# Reading an Antibody Interface on a Helix-Turn-Helix Regulator

The target is a helix-turn-helix transcriptional regulator from Eggerthellaceae, possibly one domain of a longer protein; such regulators typically bind DNA. The binder is an antibody Fv, a heavy-chain and a light-chain variable domain. Structures and binding outcomes alike are computed here; none is a laboratory measurement.

Target sequence: MNGDFKIGLGTAIRMRRAKANLKKEQFALMVGINRLTLRKIESGTANPQLDVLLKIANGLDVPISTLFFEGEALAREFAEKRPFA

Starting binder, heavy chain then light chain: VH: QVQLVQSGAEVKKPGSSVKVSCKASGGTFSRRIISWVRQAPGQGLEWMGGIFTGSGATNYAQKFQGRVTITADESTSTAYMELSSLRSEDTAVYYCARRGRYNYGGILLFGRYLDIWGQGTTVTVSS VL: QSALTQPASVSASPGQSITISCTGTSSDVDLLNYVSWYQQHPGKAPKLLIFDVSKRPSGVSHRFSGSKSGNTASLTISGLQAEDEADYYCASRVGIFEFVFGTGTKVTVL

Folding the sequences together gives this model.
Amino acid sequence: MNGDFKIGLGTAIRMRRAKANLKKEQFALMVGINRLTLRKIESGTANPQLDVLLKIANGLDVPISTLFFEGEALAREFAEKRPFA
Amino acid sequence: QVQLVQSGAEVKKPGSSVKVSCKASGGTFSRRIISWVRQAPGQGLEWMGGIFTGSGATNYAQKFQGRVTITADESTSTAYMELSSLRSEDTAVYYCARRGRYNYGGILLFGRYLDIWGQGTTVTVSS
Amino acid sequence: QSALTQPASVSASPGQSITISCTGTSSDVDLLNYVSWYQQHPGKAPKLLIFDVSKRPSGVSHRFSGSKSGNTASLTISGLQAEDEADYYCASRVGIFEFVFGTGTKVTVL
Repeated sequence: MNGDFKIGLGTAIRMRRAKANLKKEQFALMVGINRLTLRKIESGTANPQLDVLLKIANGLDVPISTLFFEGEALAREFAEKRPFA
Repeated sequence: QVQLVQSGAEVKKPGSSVKVSCKASGGTFSRRIISWVRQAPGQGLEWMGGIFTGSGATNYAQKFQGRVTITADESTSTAYMELSSLRSEDTAVYYCARRGRYNYGGILLFGRYLDIWGQGTTVTVSS
Repeated sequence: QSALTQPASVSASPGQSITISCTGTSSDVDLLNYVSWYQQHPGKAPKLLIFDVSKRPSGVSHRFSGSKSGNTASLTISGLQAEDEADYYCASRVGIFEFVFGTGTKVTVL
């Protein structure tokens, strides 16, 4: 669940950023976070602090609850398609 | 005290281009979102596009996509809007406006409003 | 289609209160969660009056108040004064950079 959710959340963030035609470096600078941190978040390999997620949600102009909802939905979808670890 | 000061009025012929400047003084320009909004005579406000000054990332209203170019120069604290292939219906006052920011629990976030507006630049397109 | 509709004009006598509505044209009620209001006198730039539905920036009179119910945001001007005669626009953010403005309301002080 933890790894699946991080991948789901990172995917939701990446999809919304890409839809807005913002490169990772551009978006990270805009919201005031490290671009390597954004890369790890989007790939699902980071455990970010809440303040970082608030900056991301604010920059994407969505409630953080929307990102979490989408992250959970994507995580369930990915878990259904992956072999057991 | 905090101001956005725009370039002066322009008279242009159809088919030409116009470039309006917007200089920040008395306040911050770095890491801001600057919007461009126009108002045709007797009409309402229409958002044209915006830029994040830190990276130059832009977004344009679909209506203006392909005709508008917005840029920013941090070294002079100036944003620019260029509108090409001018038509008579582009006659309007063009405003730049700064997106507000707020502190939330020690972090600085973008507000959902335009807190400082330039004085406007009248662009007249006539034969 | 405009996303935000306002009455074209509203008038009242000095000392009265008026309310200007701003109604979304879609079923997306989230459009009005962070509405802002702008005052524009003739020949002047717009000025931020209200943000985040009901908050006043420093220097804006307490006679201006904002509210929201359902798919309608409202600006109320109490104790109407001659200098309140202006155009008023609501606005909402609809993307990372994009704003949509209401159709505008001319306020006339009789």

Residues are numbered sequentially along each chain. The site combines an apolar patch around target A20, L22, L29 and M30 with a polar edge where D61 carries a negative charge. In the starting model, heavy-chain F52 and F110 and light-chain F97 cover M30, while heavy-chain I107 and L109 lie along the helix containing D51, L54, K55 and N58. Heavy-chain R112 and light-chain R93 both form salt bridges with D61. Each candidate below alters the working design, the best predicted so far.

## 1. Heavy-chain A57->V/F110->L

In CDR-H2, A57 rests against target Q26. In CDR-H3, F110 covers M30, and its backbone hydrogen-bonds to N58. It is binding to the regulator that is assessed for this double variant, and it is predicted to bind about as strongly as the working design, which stays unchanged. V57 touches L22 as well as Q26, and L110 keeps both of F110's contacts. Both replacements remain apolar, which may be why so little changes.

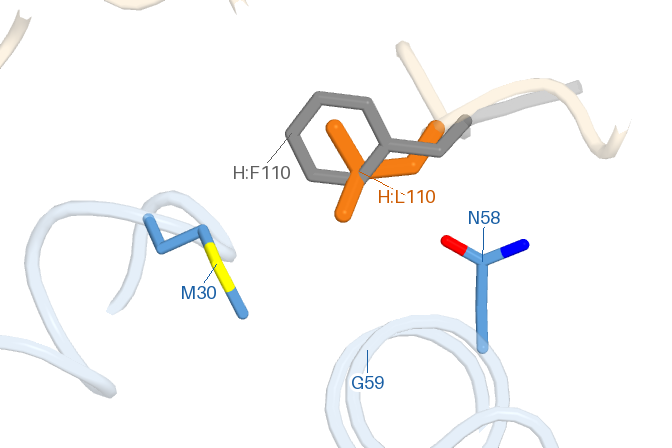
Heavy-chain F110->L near target M30, N58 and G59, with the old side chain in gray, the new one in orange and target residues in blue. Here and below, any dashes link polar atoms that lie close in one sampled model; only those that persist from model to model count as bonds in the text.

## 2. Light-chain G95->K

G95 sits in CDR-L3, close to target D61 but without a firm contact. For this mutation, predicted binding holds steady versus the working design, and the glycine is kept. K95 makes no firm contact either. Nearby, light-chain R93 loses its salt bridge with D61, while heavy-chain R112 gains a side-chain hydrogen bond to the V62 backbone and light-chain Y34 meets P63. These gains and losses may offset one another.

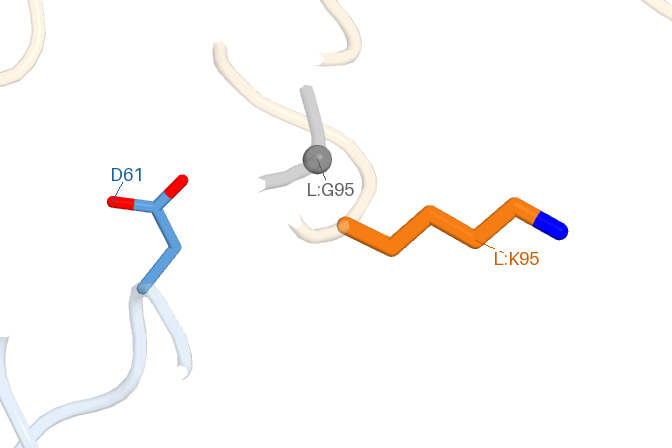
Light-chain G95->K beside target D61.

## 3. Heavy-chain R31->S

R31, in CDR-H1, reaches the backbone of target L29 with a side-chain hydrogen bond. The R31->S variant is likely to bind the target about as well as the working design, so R31 remains in place. The shorter S31 has no steady contact with the target. The lost hydrogen bond therefore seems to count for little in this prediction.

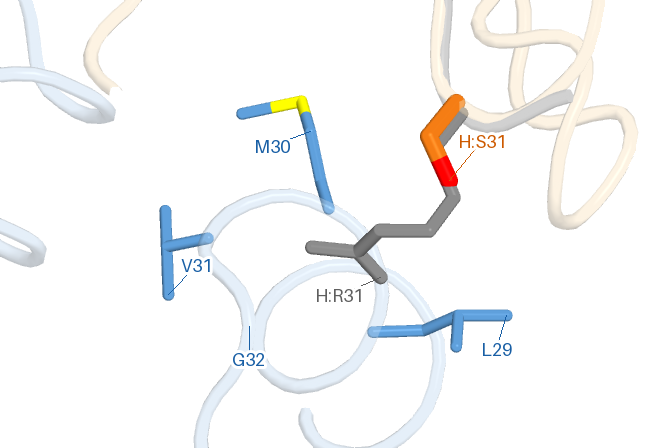
Heavy-chain R31->S near target L29, M30, V31 and G32.

## 4. Heavy-chain F110->Y/light-chain F97->W

Both phenylalanines pack against target M30, one from CDR-H3 and the other from CDR-L3; the F110 backbone also hydrogen-bonds to N58. When binding to the target is assessed for this pair, the variant is predicted to bind more strongly than the working design, and both mutations are carried forward. Y110 keeps the earlier contacts and adds a side-chain hydrogen bond to the M30 backbone. W97 now packs on L22. Tyrosine's added hydroxyl may help by joining polar bonding to aromatic packing, but the pair does not reveal which mutation matters more.

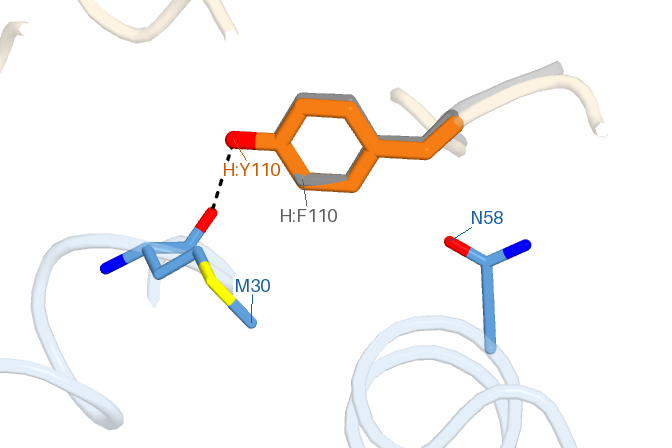
Heavy-chain F110->Y near target M30 and N58.

## 5. Heavy-chain R112->Y/light-chain I96->Y

R112 in CDR-H3 forms a salt bridge with target D61, and I96 in CDR-L3 packs on A20 and L60. With both mutations in place, predicted binding deteriorates versus the working design, and neither is retained. Y112 only skirts N58, D61 and V62. Y96 packs on A20 and L22, and its backbone hydrogen-bonds to D61. Light-chain R93 exchanges its salt bridge for a hydrogen bond to the D61 backbone, heavy-chain R99 forms a new salt bridge there, and W97 reaches M30. A neutral tyrosine cannot replace R112's charge pairing, which may contribute to the loss.

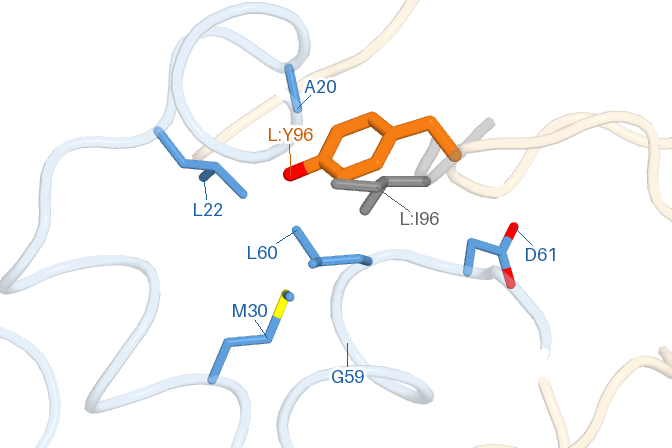
Light-chain I96->Y near target A20, L22, M30, G59, L60 and D61.

## 6. Heavy-chain S55->A/light-chain R93->S

S55 in CDR-H2 packs on target Q26, while R93 in CDR-L3 both packs on D61 and forms a salt bridge with it. This double variant is likely to bind the target more avidly than the working design, by the model's estimate, and both mutations are kept. A55 still packs on Q26, and S93 hydrogen-bonds to D61. Heavy-chain R99 gains a salt bridge with D61, R112 a side-chain hydrogen bond to its backbone, and the T58 backbone a hydrogen bond to N21. I96 gives up its packing on A20 and L60. Removing one arginine may ease competition for the single acid, though the contribution of S55->A remains unseparated.

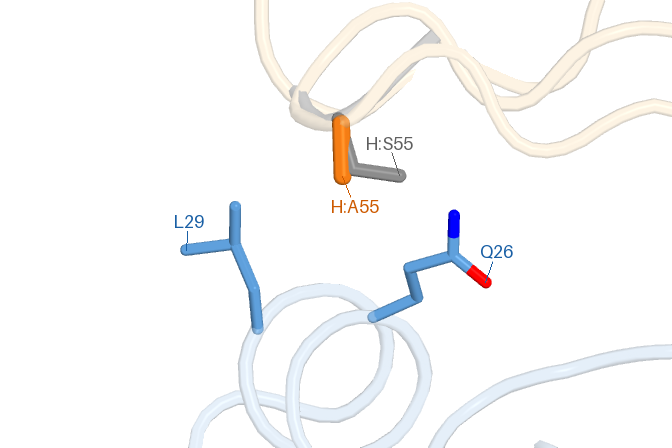
Heavy-chain S55->A near target Q26 and L29.

## 7. Light-chain G95->H/I96->R

In the new working design, the G95 backbone hydrogen-bonds to target D61, and I96 packs on M30 and G59. Assessed for binding to the target, this variant is predicted to bind far less strongly than the working design, so both original residues stay. H95 lies only loosely near R16, D61 and V62, while R96 packs on A20. Heavy-chain R112 gains contacts with V62, and the W97 backbone hydrogen-bonds to D61. Lost are the A57 packing on Q26, the T58 backbone bond to N21 and the W97 side-chain bond to the A20 backbone. A charged arginine is probably a poor substitute for isoleucine's apolar surface.

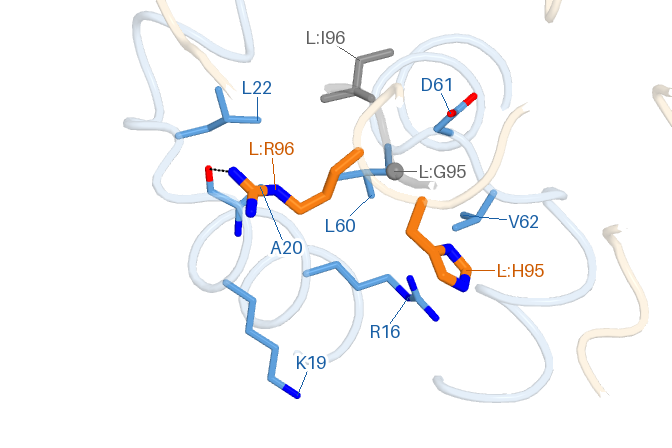
Light-chain I96->R and G95->H near target R16, K19, A20, L22, L60, D61 and V62.

## 8. Heavy-chain R99->K/Y110->N

Both positions lie in CDR-H3. R99 forms a salt bridge with target D61; Y110 packs on M30, hydrogen-bonds through its side chain to the M30 backbone, and through its own backbone to N58. For this pair, predicted binding deteriorates greatly versus the working design, which is left as it was. K99 comes near D61 without a firm contact, and N110 retains only the backbone bond to N58. Side-chain hydrogen bonds from R31 to the L29 backbone and R112 to the D61 backbone also disappear. Losing Y110's aromatic surface is a plausible cause, but the two effects are not isolated.

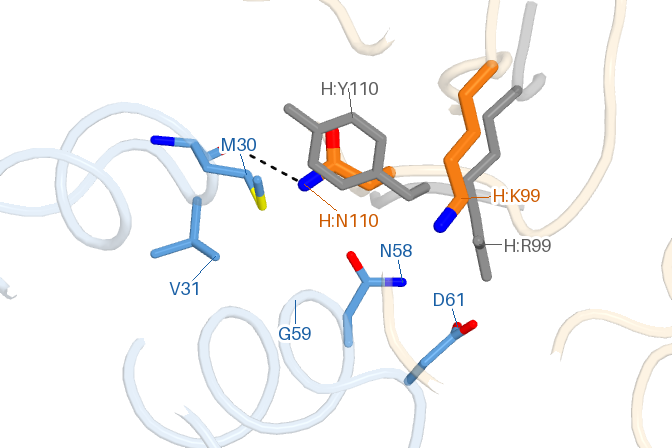
Heavy-chain Y110->N and R99->K near target M30, V31, N58, G59 and D61.

## 9. Heavy-chain F52->N

F52, in CDR-H2, packs on target L29 and M30. The F52->N variant is likely to bind the target far less avidly than the working design, so the phenylalanine stays. N52 still touches M30 but not L29. Y110 no longer packs on M30, and the R31 bond to the L29 backbone and the T58 backbone bond to N21 are gone. Asparagine is smaller and more polar than phenylalanine, which probably suits this apolar patch less well.

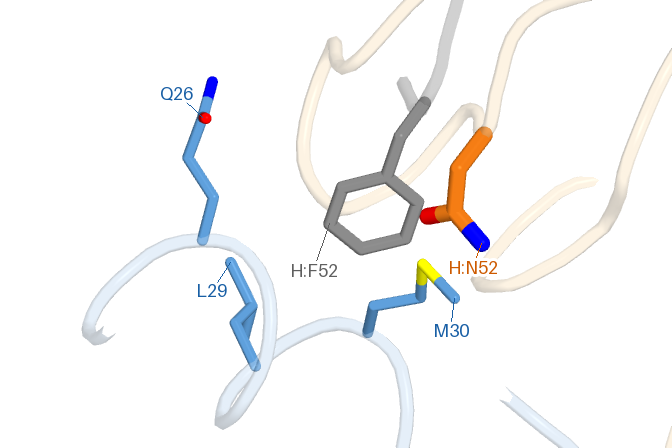
Heavy-chain F52->N near target Q26, L29 and M30.

## 10. Light-chain G95->S

The backbone of G95 hydrogen-bonds to target D61. It is binding to the target that is assessed for this single mutation, and the variant is predicted to bind more strongly than the working design; S95 is carried forward. The S95 backbone makes the same hydrogen bond, and no new contact appears. The listed contacts therefore do not explain the gain.

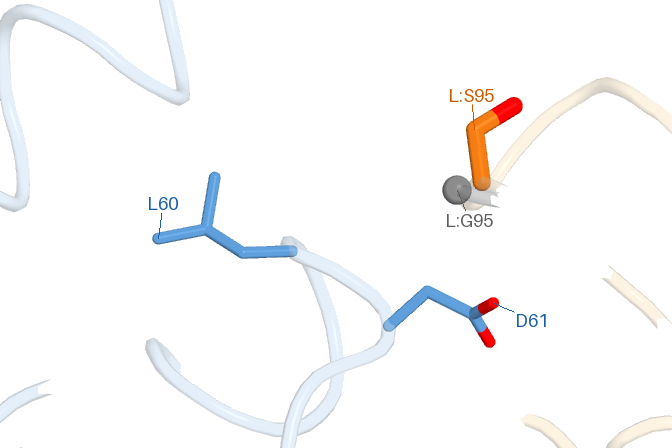
Light-chain G95->S near target L60 and D61.

## 11. Heavy-chain Y110->W/light-chain I96->H

Y110 combines packing on target M30 with hydrogen bonds to the M30 backbone and to N58; I96 packs on G59. With the two mutations together, predicted binding deteriorates versus the working design, and both are set aside. W110 preserves all of Y110's listed contacts, while H96 packs on A20. Heavy-chain R31 now packs on L29 but loses its bond to the M30 backbone, I33 leaves M30, and R112 loses its salt bridge with D61. The W97 backbone gains a bond to D61. Histidine's greater polarity may suit position 96 poorly, although the tryptophan could also contribute.

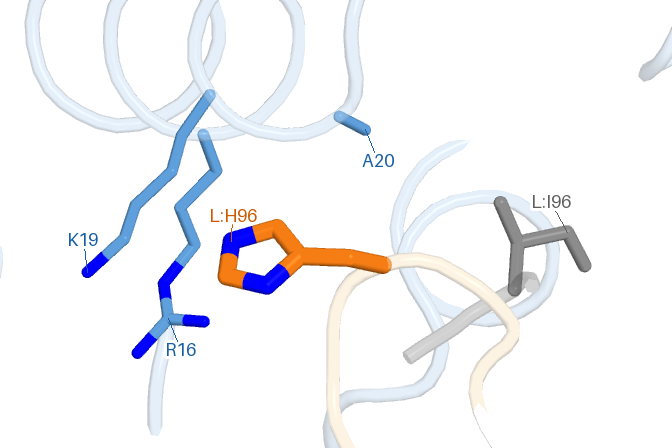
Light-chain I96->H near target R16, K19 and A20, with the old binder laid onto the new pose.

## 12. Heavy-chain I33->V/light-chain S93->L

I33 in CDR-H1 packs on target M30, and S93 in CDR-L3 hydrogen-bonds to D61. This variant is likely to bind the target far less avidly than the working design, according to the prediction, and both original residues are retained. V33 has no steady target contact. L93 packs on D61, and I96 packs on L60, but R99 loses its salt bridge with D61 and R112 its packing and backbone hydrogen bond there. Leucine's apolar side chain cannot hydrogen-bond to the acid as serine does, a likely but unisolated part of the loss.

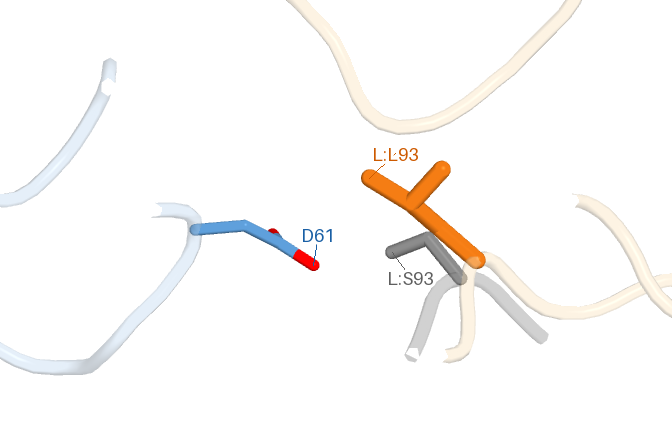
Light-chain S93->L beside target D61.

## 13. Heavy-chain R99->I/Y102->D

R99 forms a salt bridge with target D61, while Y102, also in CDR-H3, lies loosely near N58. Assessed for binding to the target, the double variant is predicted to bind far less strongly than the working design, which remains in force. The model does not settle on a reliable placement for I99 or D102, so no replacement contacts can be read. Removing a positive charge and adding a negative one probably suits the acidic D61 region badly.

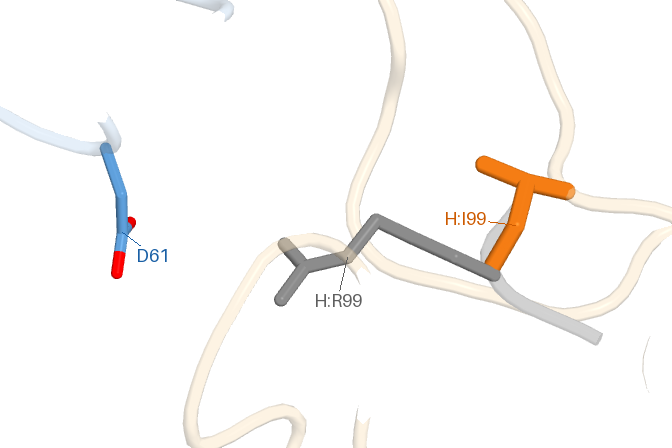
Heavy-chain R99->I beside target D61.

## 14. Heavy-chain F52->V/light-chain S95->H

F52 packs on target L29 and M30, and the S95 backbone hydrogen-bonds to D61. For this pair, predicted binding deteriorates versus the working design, so F52 and S95 both stay. V52 reaches only M30, and H95 has no firm hold on D61. A55 gains packing on L29 and I96 on D61, while I33 leaves M30. Valine's smaller apolar surface may be part of the reason, though H95 clouds the comparison.

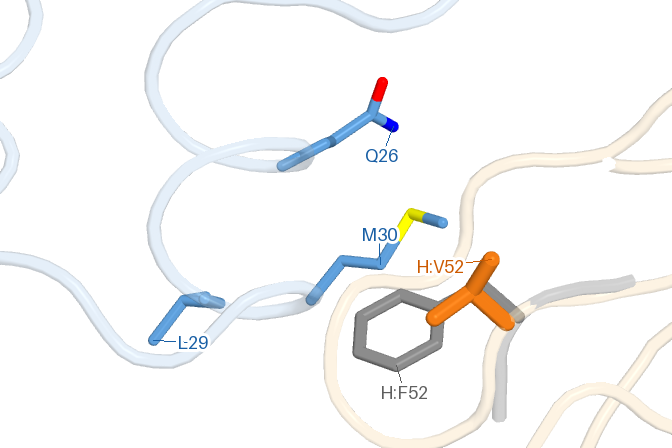
Heavy-chain F52->V near target Q26, L29 and M30.

## 15. Light-chain S93->K

S93 hydrogen-bonds to target D61. The S93->K variant is likely to bind the target less avidly than the working design, and serine is retained. K93 forms its own salt bridge with D61, and I96 packs on A20 and L60. In exchange, R99 loses its salt bridge, R112 its hydrogen bond to the D61 backbone, and the T58 backbone its bond to N21. The added positive charge may compete with the heavy-chain arginines for the same acid.

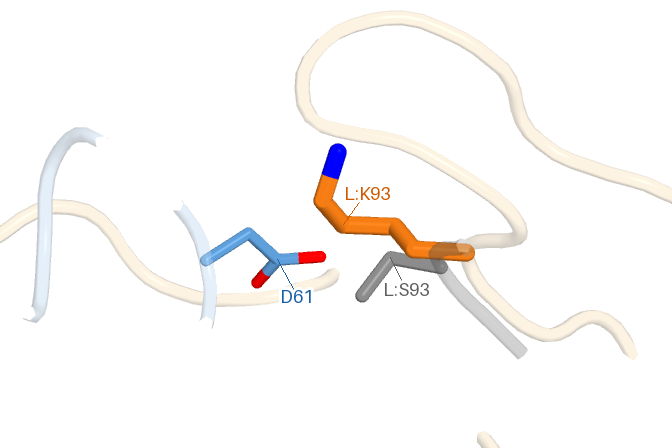
Light-chain S93->K beside target D61.

## The final design and what this target wants

The best design overall is the one containing S95, first reached with light-chain G95->S. Relative to the start, it carries heavy-chain S55->A and F110->Y with light-chain R93->S, G95->S and F97->W, and its predicted binding is far better.

Final binder, heavy chain then light chain: VH: QVQLVQSGAEVKKPGSSVKVSCKASGGTFSRRIISWVRQAPGQGLEWMGGIFTGAGATNYAQKFQGRVTITADESTSTAYMELSSLRSEDTAVYYCARRGRYNYGGILLYGRYLDIWGQGTTVTVSS VL: QSALTQPASVSASPGQSITISCTGTSSDVDLLNYVSWYQQHPGKAPKLLIFDVSKRPSGVSHRFSGSKSGNTASLTISGLQAEDEADYYCASSVSIWEFVFGTGTKVTVL

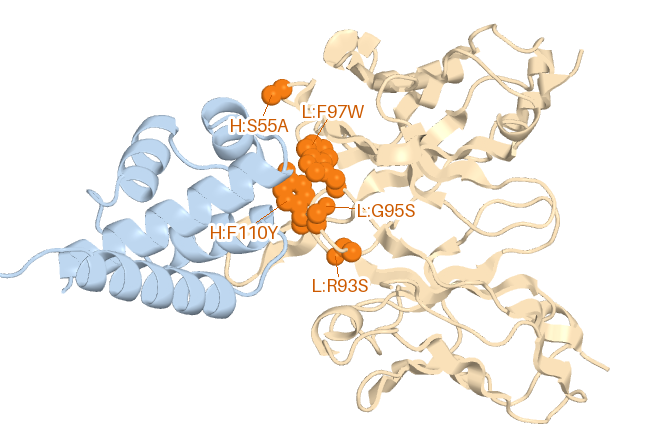
The whole final complex, with the target in pale blue, the binder in pale orange and the side chains that differ from the start as orange spheres.

The predictions favor a broad apolar and aromatic surface over target L29 and M30. Heavy-chain F52 is the clearest case: asparagine alone is far worse, and valine is worse alongside another mutation. Tyrosine at heavy-chain 110 and tryptophan at light-chain 97 arrive together in an improved design, so their separate worth is unknown. Light-chain I96 appears best left apolar, since tyrosine, arginine and histidine all accompany losses, though always with a second mutation.

At D61, the favored arrangement has heavy-chain R99 and R112 supplying positive charge and light-chain S93 a small polar contact. Lysine at 93 forms a salt bridge yet weakens predicted binding, so another charge is no guaranteed gain. Next to it, serine at 95 is favored over glycine for reasons the contacts leave open, while histidine there appears only in losing pairs.

Some positions look more tolerant: R31->S alone, and A57->V paired with F110->L, change little in the starting design. Heavy-chain I107 and L109 pack along the D51-to-N58 helix but are never varied, so their importance remains untested. Overall, the predictions favor keeping aromatic bulk over M30, preserving the heavy-chain arginines at D61, and avoiding polar replacements in the apolar patch or an extra light-chain charge beside that acid.